# Fitting a nanobody to the RNase H domain of Rv2228c

The target is the RNase H type-1 domain of Rv2228c, a bifunctional protein from Mycobacterium tuberculosis. The site combines a helical surface with the edge of a neighbouring strand. The starting nanobody meets the helical part with its framework and CDR2 loop, while CDR3 runs along the strand.

Target sequence: MKVVIEADGGSRGNPGPAGYGAVVWTADHSTVLAESKQAIGRATNNVAEYRGLIAGLDDAVKLGATEAAVLMDSKLVVEQMSGRWKVKHPDLLKLYVQAQALASQFRRINYEWVPRARNTYADRLANDAMDAAAQSAAA

Starting nanobody: QWQLVESGGGLVQAGGSLRLSCTASGFSISNNNFGWYRQTAGNEREWVAFITVDDTAAYADSVKGRFTISRDNAKNTVYLQMNSLKPEDTAVYYCATNRYVGSTAESYWGQGTPVTVSS

Predicted starting complex, target first:
Amino acid sequence: MKVVIEADGGSRGNPGPAGYGAVVWTADHSTVLAESKQAIGRATNNVAEYRGLIAGLDDAVKLGATEAAVLMDSKLVVEQMSGRWKVKHPDLLKLYVQAQALASQFRRINYEWVPRARNTYADRLANDAMDAAAQSAAA
Amino acid sequence: QWQLVESGGGLVQAGGSLRLSCTASGFSISNNNFGWYRQTAGNEREWVAFITVDDTAAYADSVKGRFTISRDNAKNTVYLQMNSLKPEDTAVYYCATNRYVGSTAESYWGQGTPVTVSS
């Protein structure tokens, strides 16, 4: 089974109240098969982006997907996961290894950068999670 | 043609040790990440350990402190040292890597090597 994975993450303040969103679609990008969002406490934008990717990959593996196209509006994550950029920061390296371990379970996987305007579903989930994190922090 | 062959599995008593080998042919391991995975009958494949091209390693919580992944580029081989083995470590162990073709990663798996840990 082939799927499309959209993922996004961010924080209010970088670092700050953070969250992620991920959605798994059918191969034709028409039907939602699974979605995840979660507040993750205080984190940077890049940490939240990787947490979203990990959630999307995990959801797709649990669905029995064997092929995936991953769409994200983070150039850094896309380039690192595609093997073109090295992972330098220790905090990202742990997340990168977790993401790669999940990605290895797919027979084929690719990562594609998209502009934010073409990642609106995952962006909405991530913003919902960030807003929930900010409300909890203020309380 | 990329090929991975696992070896070193067998029967061992609880508390014992085994070293698994994953020998690659058709490519050099020096530019590839490698993972070890295991599968028990009737269950999904479980991630065990992962090593990057830069020799950074990560482990599943169930094996931390007991298992060590390493590589020897000169022998074109990745290892899994398994110490303090438990009956729940009984599984078929697989190594895997990705081949990058442009922006696409394709996975390659060995045939597996069975490990049985008796109480």

All structures and binding outcomes here are computed predictions, not measured results. Residues are numbered sequentially along each chain, not by an antibody scheme. Each trial makes substitutions in the incumbent, the best nanobody so far.

## CDR3 and the strand edge

Trial 1 combines Asn33Ile, Gly102Gln and Ala105Asp, and the modelled interface deteriorates sharply. In the starting binder, Asn33 and Gly102 only graze the target, while Ala105 shares a backbone hydrogen bond with target Ile109. The variant cannot be placed reliably, so its contacts offer no explanation.

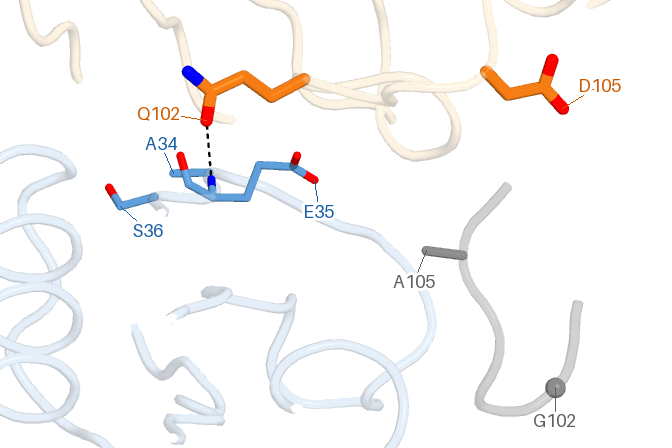
Gly102Gln and Ala105Asp, with the old binder overlaid on the new pose, showing old side chains in gray, new ones in orange and target Ala34, Glu35 and Ser36 in blue. Only one of the repeated predictions is pictured each time, with dashes for its possible hydrogen bonds; only those that persist from model to model count as bonds in the text.

With Tyr100Thr, Glu106Gln and Ser107Met, trial 2 is predicted to bind far worse. The original residues hydrogen-bond to target Gln100, form a salt bridge with target Arg108 and hold the target backbone at Phe106 and Arg107, respectively. Losing the negative charge may contribute, but no dependable pose emerges to support that idea.

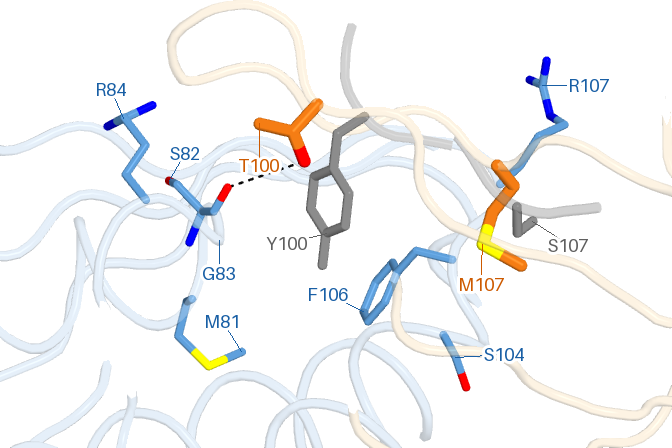
Ser107Met and Tyr100Thr beside target Ser82, Arg84, Phe106 and Arg107.

Trial 3 introduces Ser103His, Thr104Val, Ala105Asp and Ser107Leu, and predicted binding is again much worse. Leucine lacks the hydroxyl that binder Ser107 offers to the backbone of target Phe106. That is a plausible cost, although the new binding geometry is uncertain.

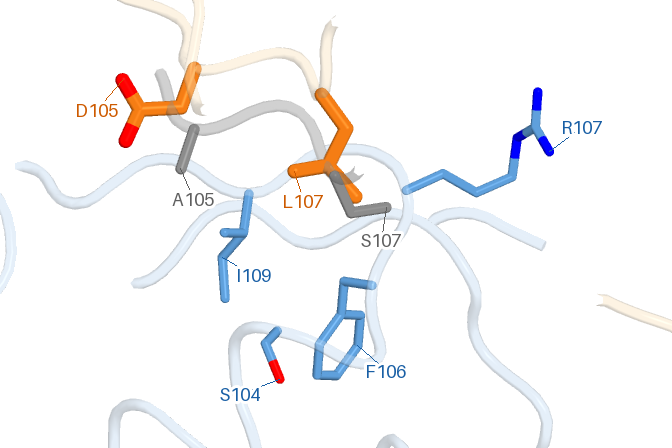
Ser107Leu and Ala105Asp with target Ser104, Phe106, Arg107 and Ile109.

In trial 4, Asn98Thr, Ser103Thr, Thr104Ile and Ala105Trp arrive together, and the modelled interface improves. Binder Trp105 keeps the backbone bond to target Ile109, rests against target Ser82, Ile109 and Tyr111, and hydrogen-bonds to the backbone of target Met81. Its broad ring and NH donor seem well suited to this spot.

Binder Thr98 and Ile104 also settle against target Ser104 and Arg108, respectively, while binder Thr103 stays peripheral. Binder Tyr100 trades its contacts with target Ser82 and Gln100 for a hydrogen bond to target Arg84. No substitution can take sole credit, and all four carry forward.

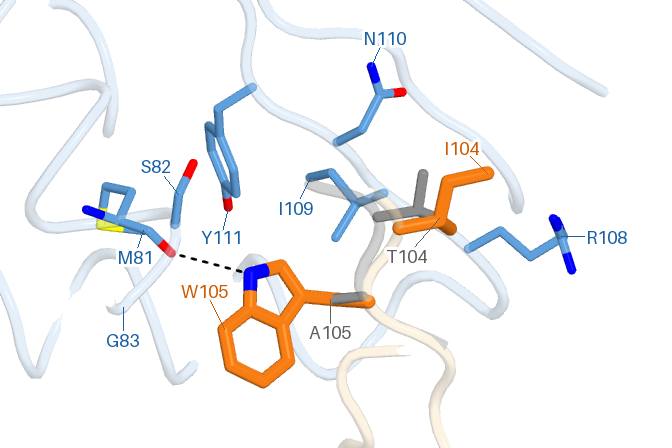
Ala105Trp and Thr104Ile among target Met81, Ser82, Arg108, Ile109 and Tyr111.

Thr98Tyr, Trp105Ser and Glu106Asp make up trial 5, which is predicted to bind far worse. Serine gives up the broad ring, and aspartate shortens the side chain that reaches target Arg108. Either could matter, but the complex is too uncertain to interpret.

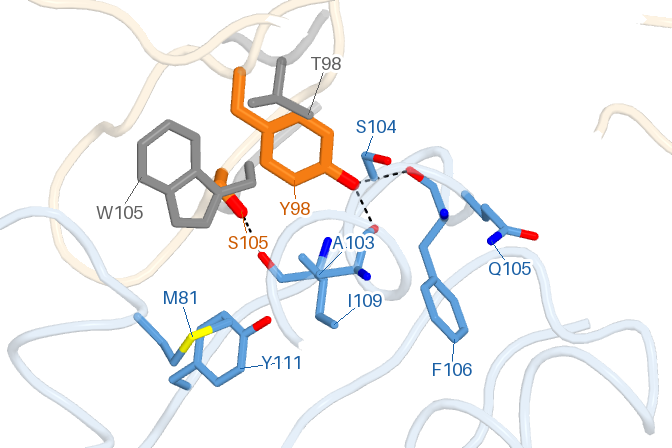
Trp105Ser and Thr98Tyr with target Met81, Ser104, Ile109 and Tyr111.

## The margins of the site

Trial 6 tests Ser30Arg in CDR1, and predicted binding is essentially unchanged. Neither residue makes lasting contact with the target, which probably explains the indifference. The incumbent keeps serine.

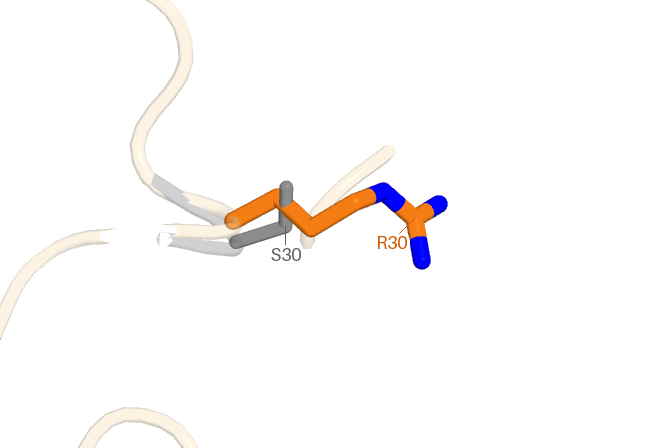
Ser30Arg, with no target residue near enough to draw.

Under Thr52Leu, Thr103Tyr and Trp105Thr in trial 7, the modelled interface deteriorates greatly. Binder Leu52 gains packing against target Tyr96, but binder Tyr103 only skims the surface. Binder Thr105 holds on to target Ile109 while losing target Met81, Ser82 and Tyr111, which suggests that backbone pairing cannot replace the ring's reach.

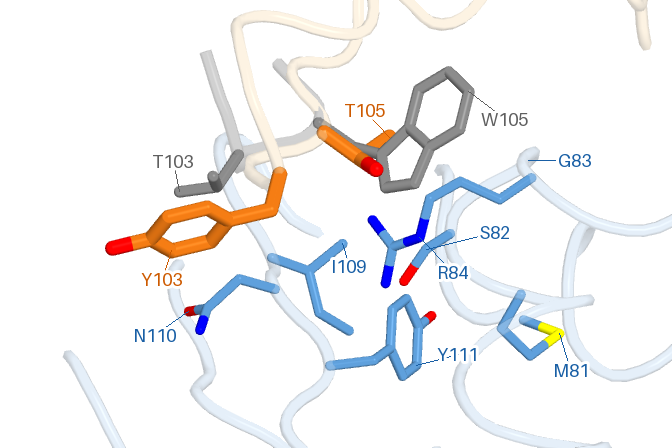
Trp105Thr and Thr103Tyr near target Met81, Ser82, Arg84, Ile109 and Tyr111.

Trial 8 makes the single substitution Tyr100Leu and is predicted to bind better. The tyrosine's hydrogen bond to target Arg84 disappears, and leucine merely brushes target Ser82. The gain belongs to this substitution, yet the contacts do not explain it. Leu100 joins the incumbent.

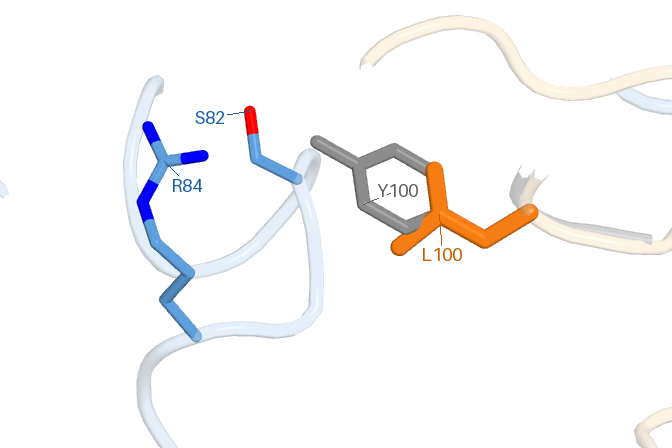
Tyr100Leu beside target Ser82 and Arg84.

## The helical face and the strand together

Trial 9 brings Thr52Val, Leu100Ala, Ile104Thr and Trp105Arg, and the modelled interface deteriorates. Binder Val52 lies against target Tyr96 and Val97, and binder Thr104 still meets target Arg108, but binder Ala100 has no stable contact. Binder Arg105 bonds to the backbone of target Ser82 and Ile109 without reproducing the tryptophan's packing. The salt bridge from binder Glu106 also goes, so the CDR3 losses may outweigh the new helix contacts.

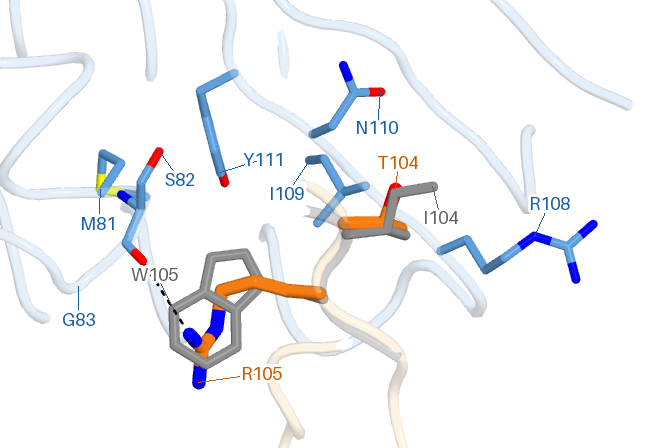
Trp105Arg and Ile104Thr with target Ser82, Arg108, Ile109 and Tyr111.

Carrying Phe50His, Thr52Val and Trp105Phe, trial 10 is predicted to bind worse. Binder Phe50 covers target Val97, Gln100 and Ala101, whereas the smaller, more polar histidine keeps only Val97. Binder Phe105 still leans on target Ser82 and Tyr111 but has no ring NH to offer target Met81. Packing between binder Val52 and target Tyr96 apparently does not compensate.

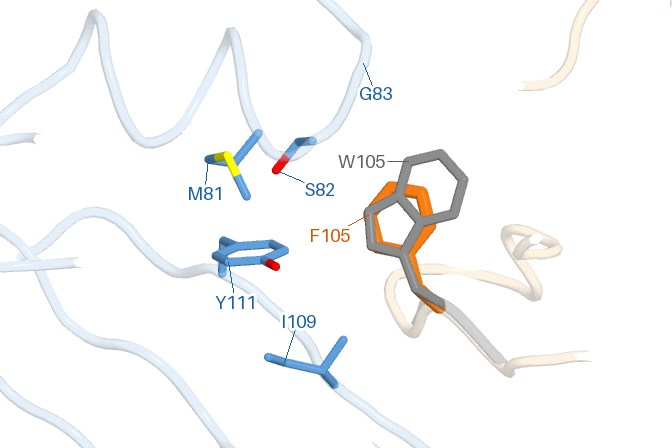
Trp105Phe among target Met81, Ser82, Ile109 and Tyr111.

Trial 11 applies Thr56Glu, Thr98Tyr and Ser107Lys, and the modelled interface deteriorates severely. New contacts do form: binder Glu56 reaches target Val97, and binder Tyr98 and Lys107 hydrogen-bond to the backbone around target Ser104. However, binder Tyr37 loses target Ala101 and Gln105, and binder Phe50 loses target Val97. The larger side chains may be nudging the nanobody out of its seat on the helix.

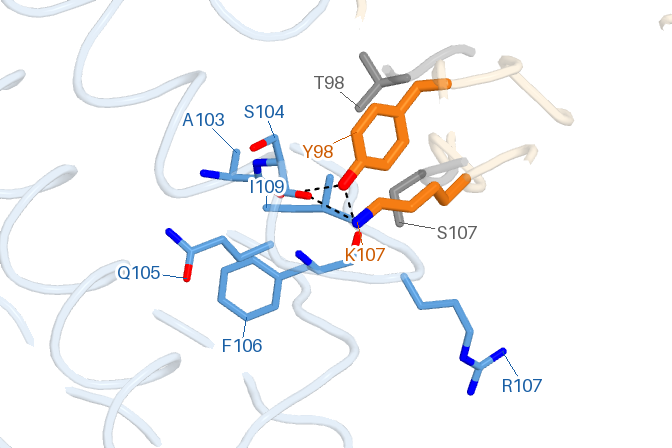
Thr98Tyr and Ser107Lys with target Ala103, Ser104, Phe106 and Arg107.

Ile104Asp, Trp105Tyr and Ser107Phe follow in trial 12, with far worse predicted binding. The residues they replace contact target Arg108, the patch around target Tyr111 and the backbone of target Phe106. The variant has no trustworthy placement, so the cause remains open.

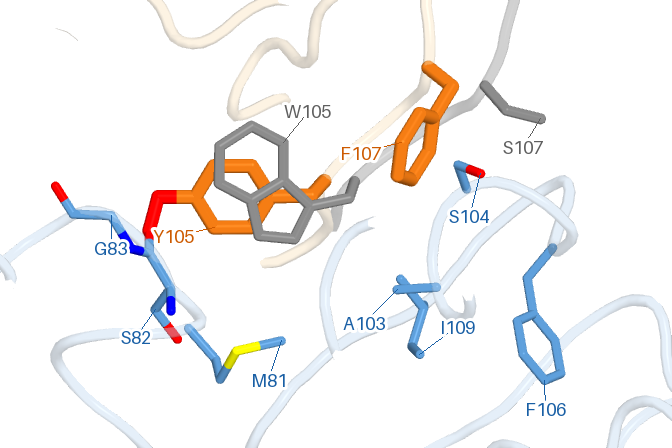
Trp105Tyr and Ser107Phe near target Met81, Ser82, Phe106 and Ile109.

## CDR2 against the helix

Trial 13 combines Thr52Val, Asp55Gly and Thr56Ala, and the modelled interface improves. Valine swaps threonine's hydroxyl for a methyl group, turning a glancing contact with target Tyr96 and Val97 into packing that plausibly suits this hydrophobic patch. Binder Ala56 retains target Leu93, position 55 remains free of stable contact, and binder Phe50 gains target Ser104. All three substitutions enter the incumbent, with their separate contributions unresolved.

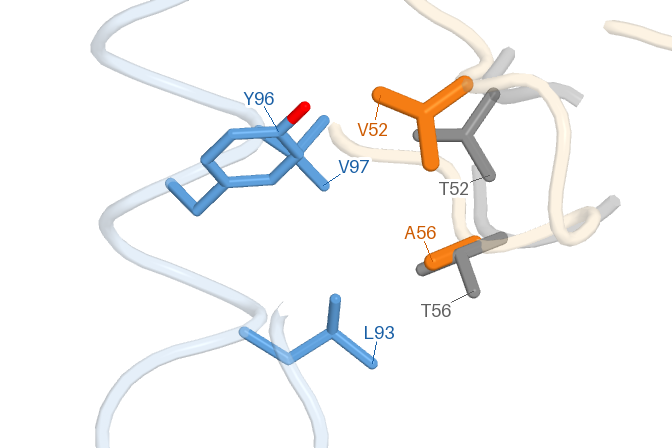
Thr56Ala and Thr52Val beside target Leu93, Tyr96 and Val97.

## Side chains along the strand

With Thr98Asn, Val101Thr, Ile104Thr and Trp105Ala, trial 14 is predicted to bind much worse. Binder Ala105 keeps only the backbone bond to target Ile109, and binder Asn98 has a looser hold on target Ser104. Binder Thr104 still meets target Arg108, and position 101 stays unengaged. Lost packing is a likely cause, and new hydrogen bonds elsewhere do not rescue the design.

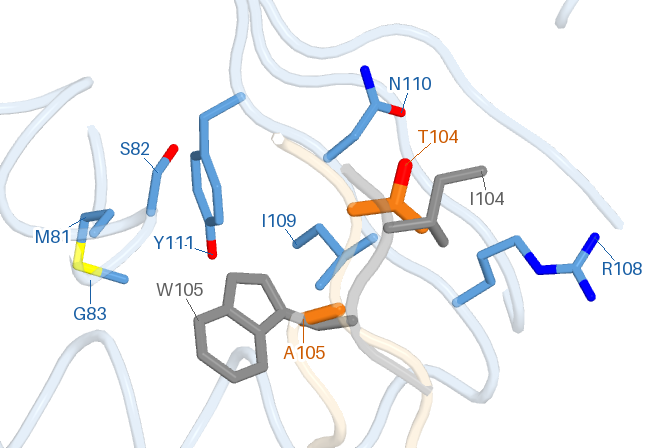
Trp105Ala and Ile104Thr with target Met81, Ser82, Arg108, Ile109 and Tyr111.

Ile104Tyr, alone in trial 15, leaves the modelled interface about as good as before. Tyrosine rests on target Asn110 as well as Arg108, but binder Trp105 loses its packing against target Ile109. These changes may cancel, and the incumbent keeps isoleucine.

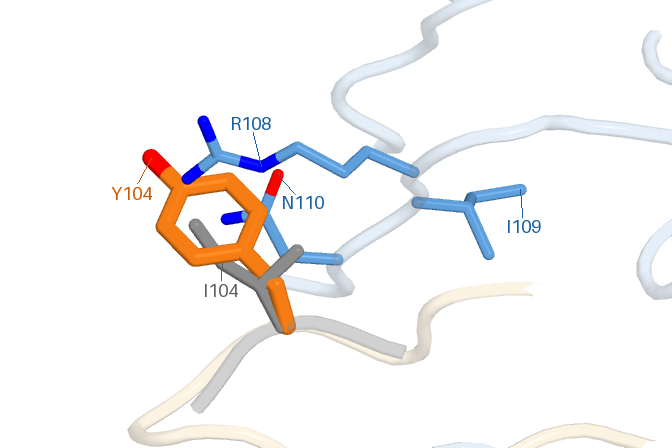
Ile104Tyr alongside target Arg108, Ile109 and Asn110.

Trial 16 introduces Ala56Thr, Leu100Ala, Thr103Ser and Trp105Arg, and the modelled interface deteriorates steeply. Binder Thr56 adds contact with target Val97, binder Ser103 stays marginal, and binder Ala100 loses the light touch on target Ser82. Binder Arg105 retains just the backbone bond to target Ile109, so the missing ring is again a suspect.

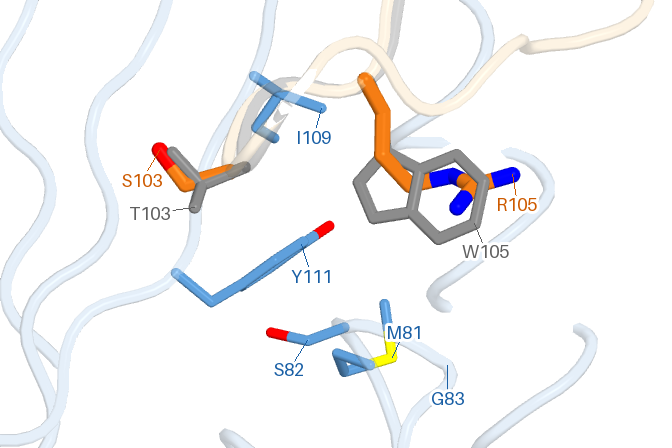
Trp105Arg and Thr103Ser near target Met81, Ser82, Ile109 and Tyr111.

## The whole interface

The best design is the incumbent from trial 13, predicted to bind far better than the start and modelled with a confident interface. It carries Thr52Val, Asp55Gly, Thr56Ala, Asn98Thr, Tyr100Leu, Ser103Thr, Thr104Ile and Ala105Trp.

Final nanobody: QWQLVESGGGLVQAGGSLRLSCTASGFSISNNNFGWYRQTAGNEREWVAFIVVDGAAAYADSVKGRFTISRDNAKNTVYLQMNSLKPEDTAVYYCATTRLVGTIWESYWGQGTPVTVSS

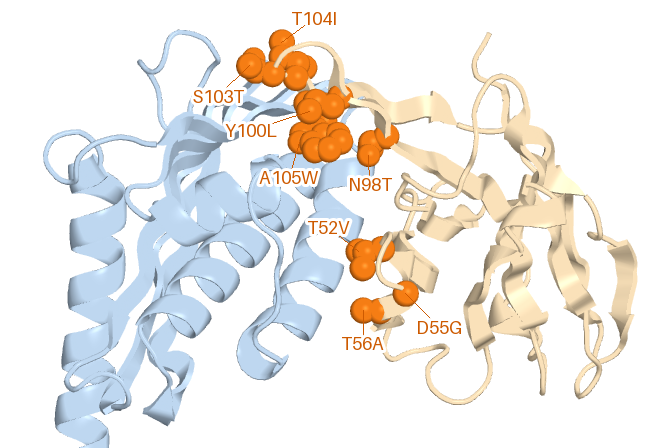
The final complex, with the target in pale blue, the binder in pale orange and side chains that differ from the start as orange spheres.

Along the strand, the predictions favor a CDR3 that pairs its backbone with target Arg107 and Ile109. They prefer tryptophan at binder position 105, spanning target Met81, Ser82 and Tyr111. Every trial that removes it fares worse, although none changes it alone. Beside it, binder Glu106 supplies a negative charge for target Arg108, and binder Ser107 a small hydrogen-bond donor. Binder position 104 accepts isoleucine or tyrosine, and position 100 does better with leucine than tyrosine.

On the helix, the favored binder surface is aromatic at Tyr37, Trp47, Phe50 and Trp109, and compact at Val52, Ala56, Ala58 and Thr98. The predictions discourage combinations that replace the binder's Trp105 or Glu106, or put bulky residues at its positions 98 and 107. Overall, they favor close, largely nonpolar packing around an intact backbone pairing over extra hydrogen bonds gained at that packing's expense.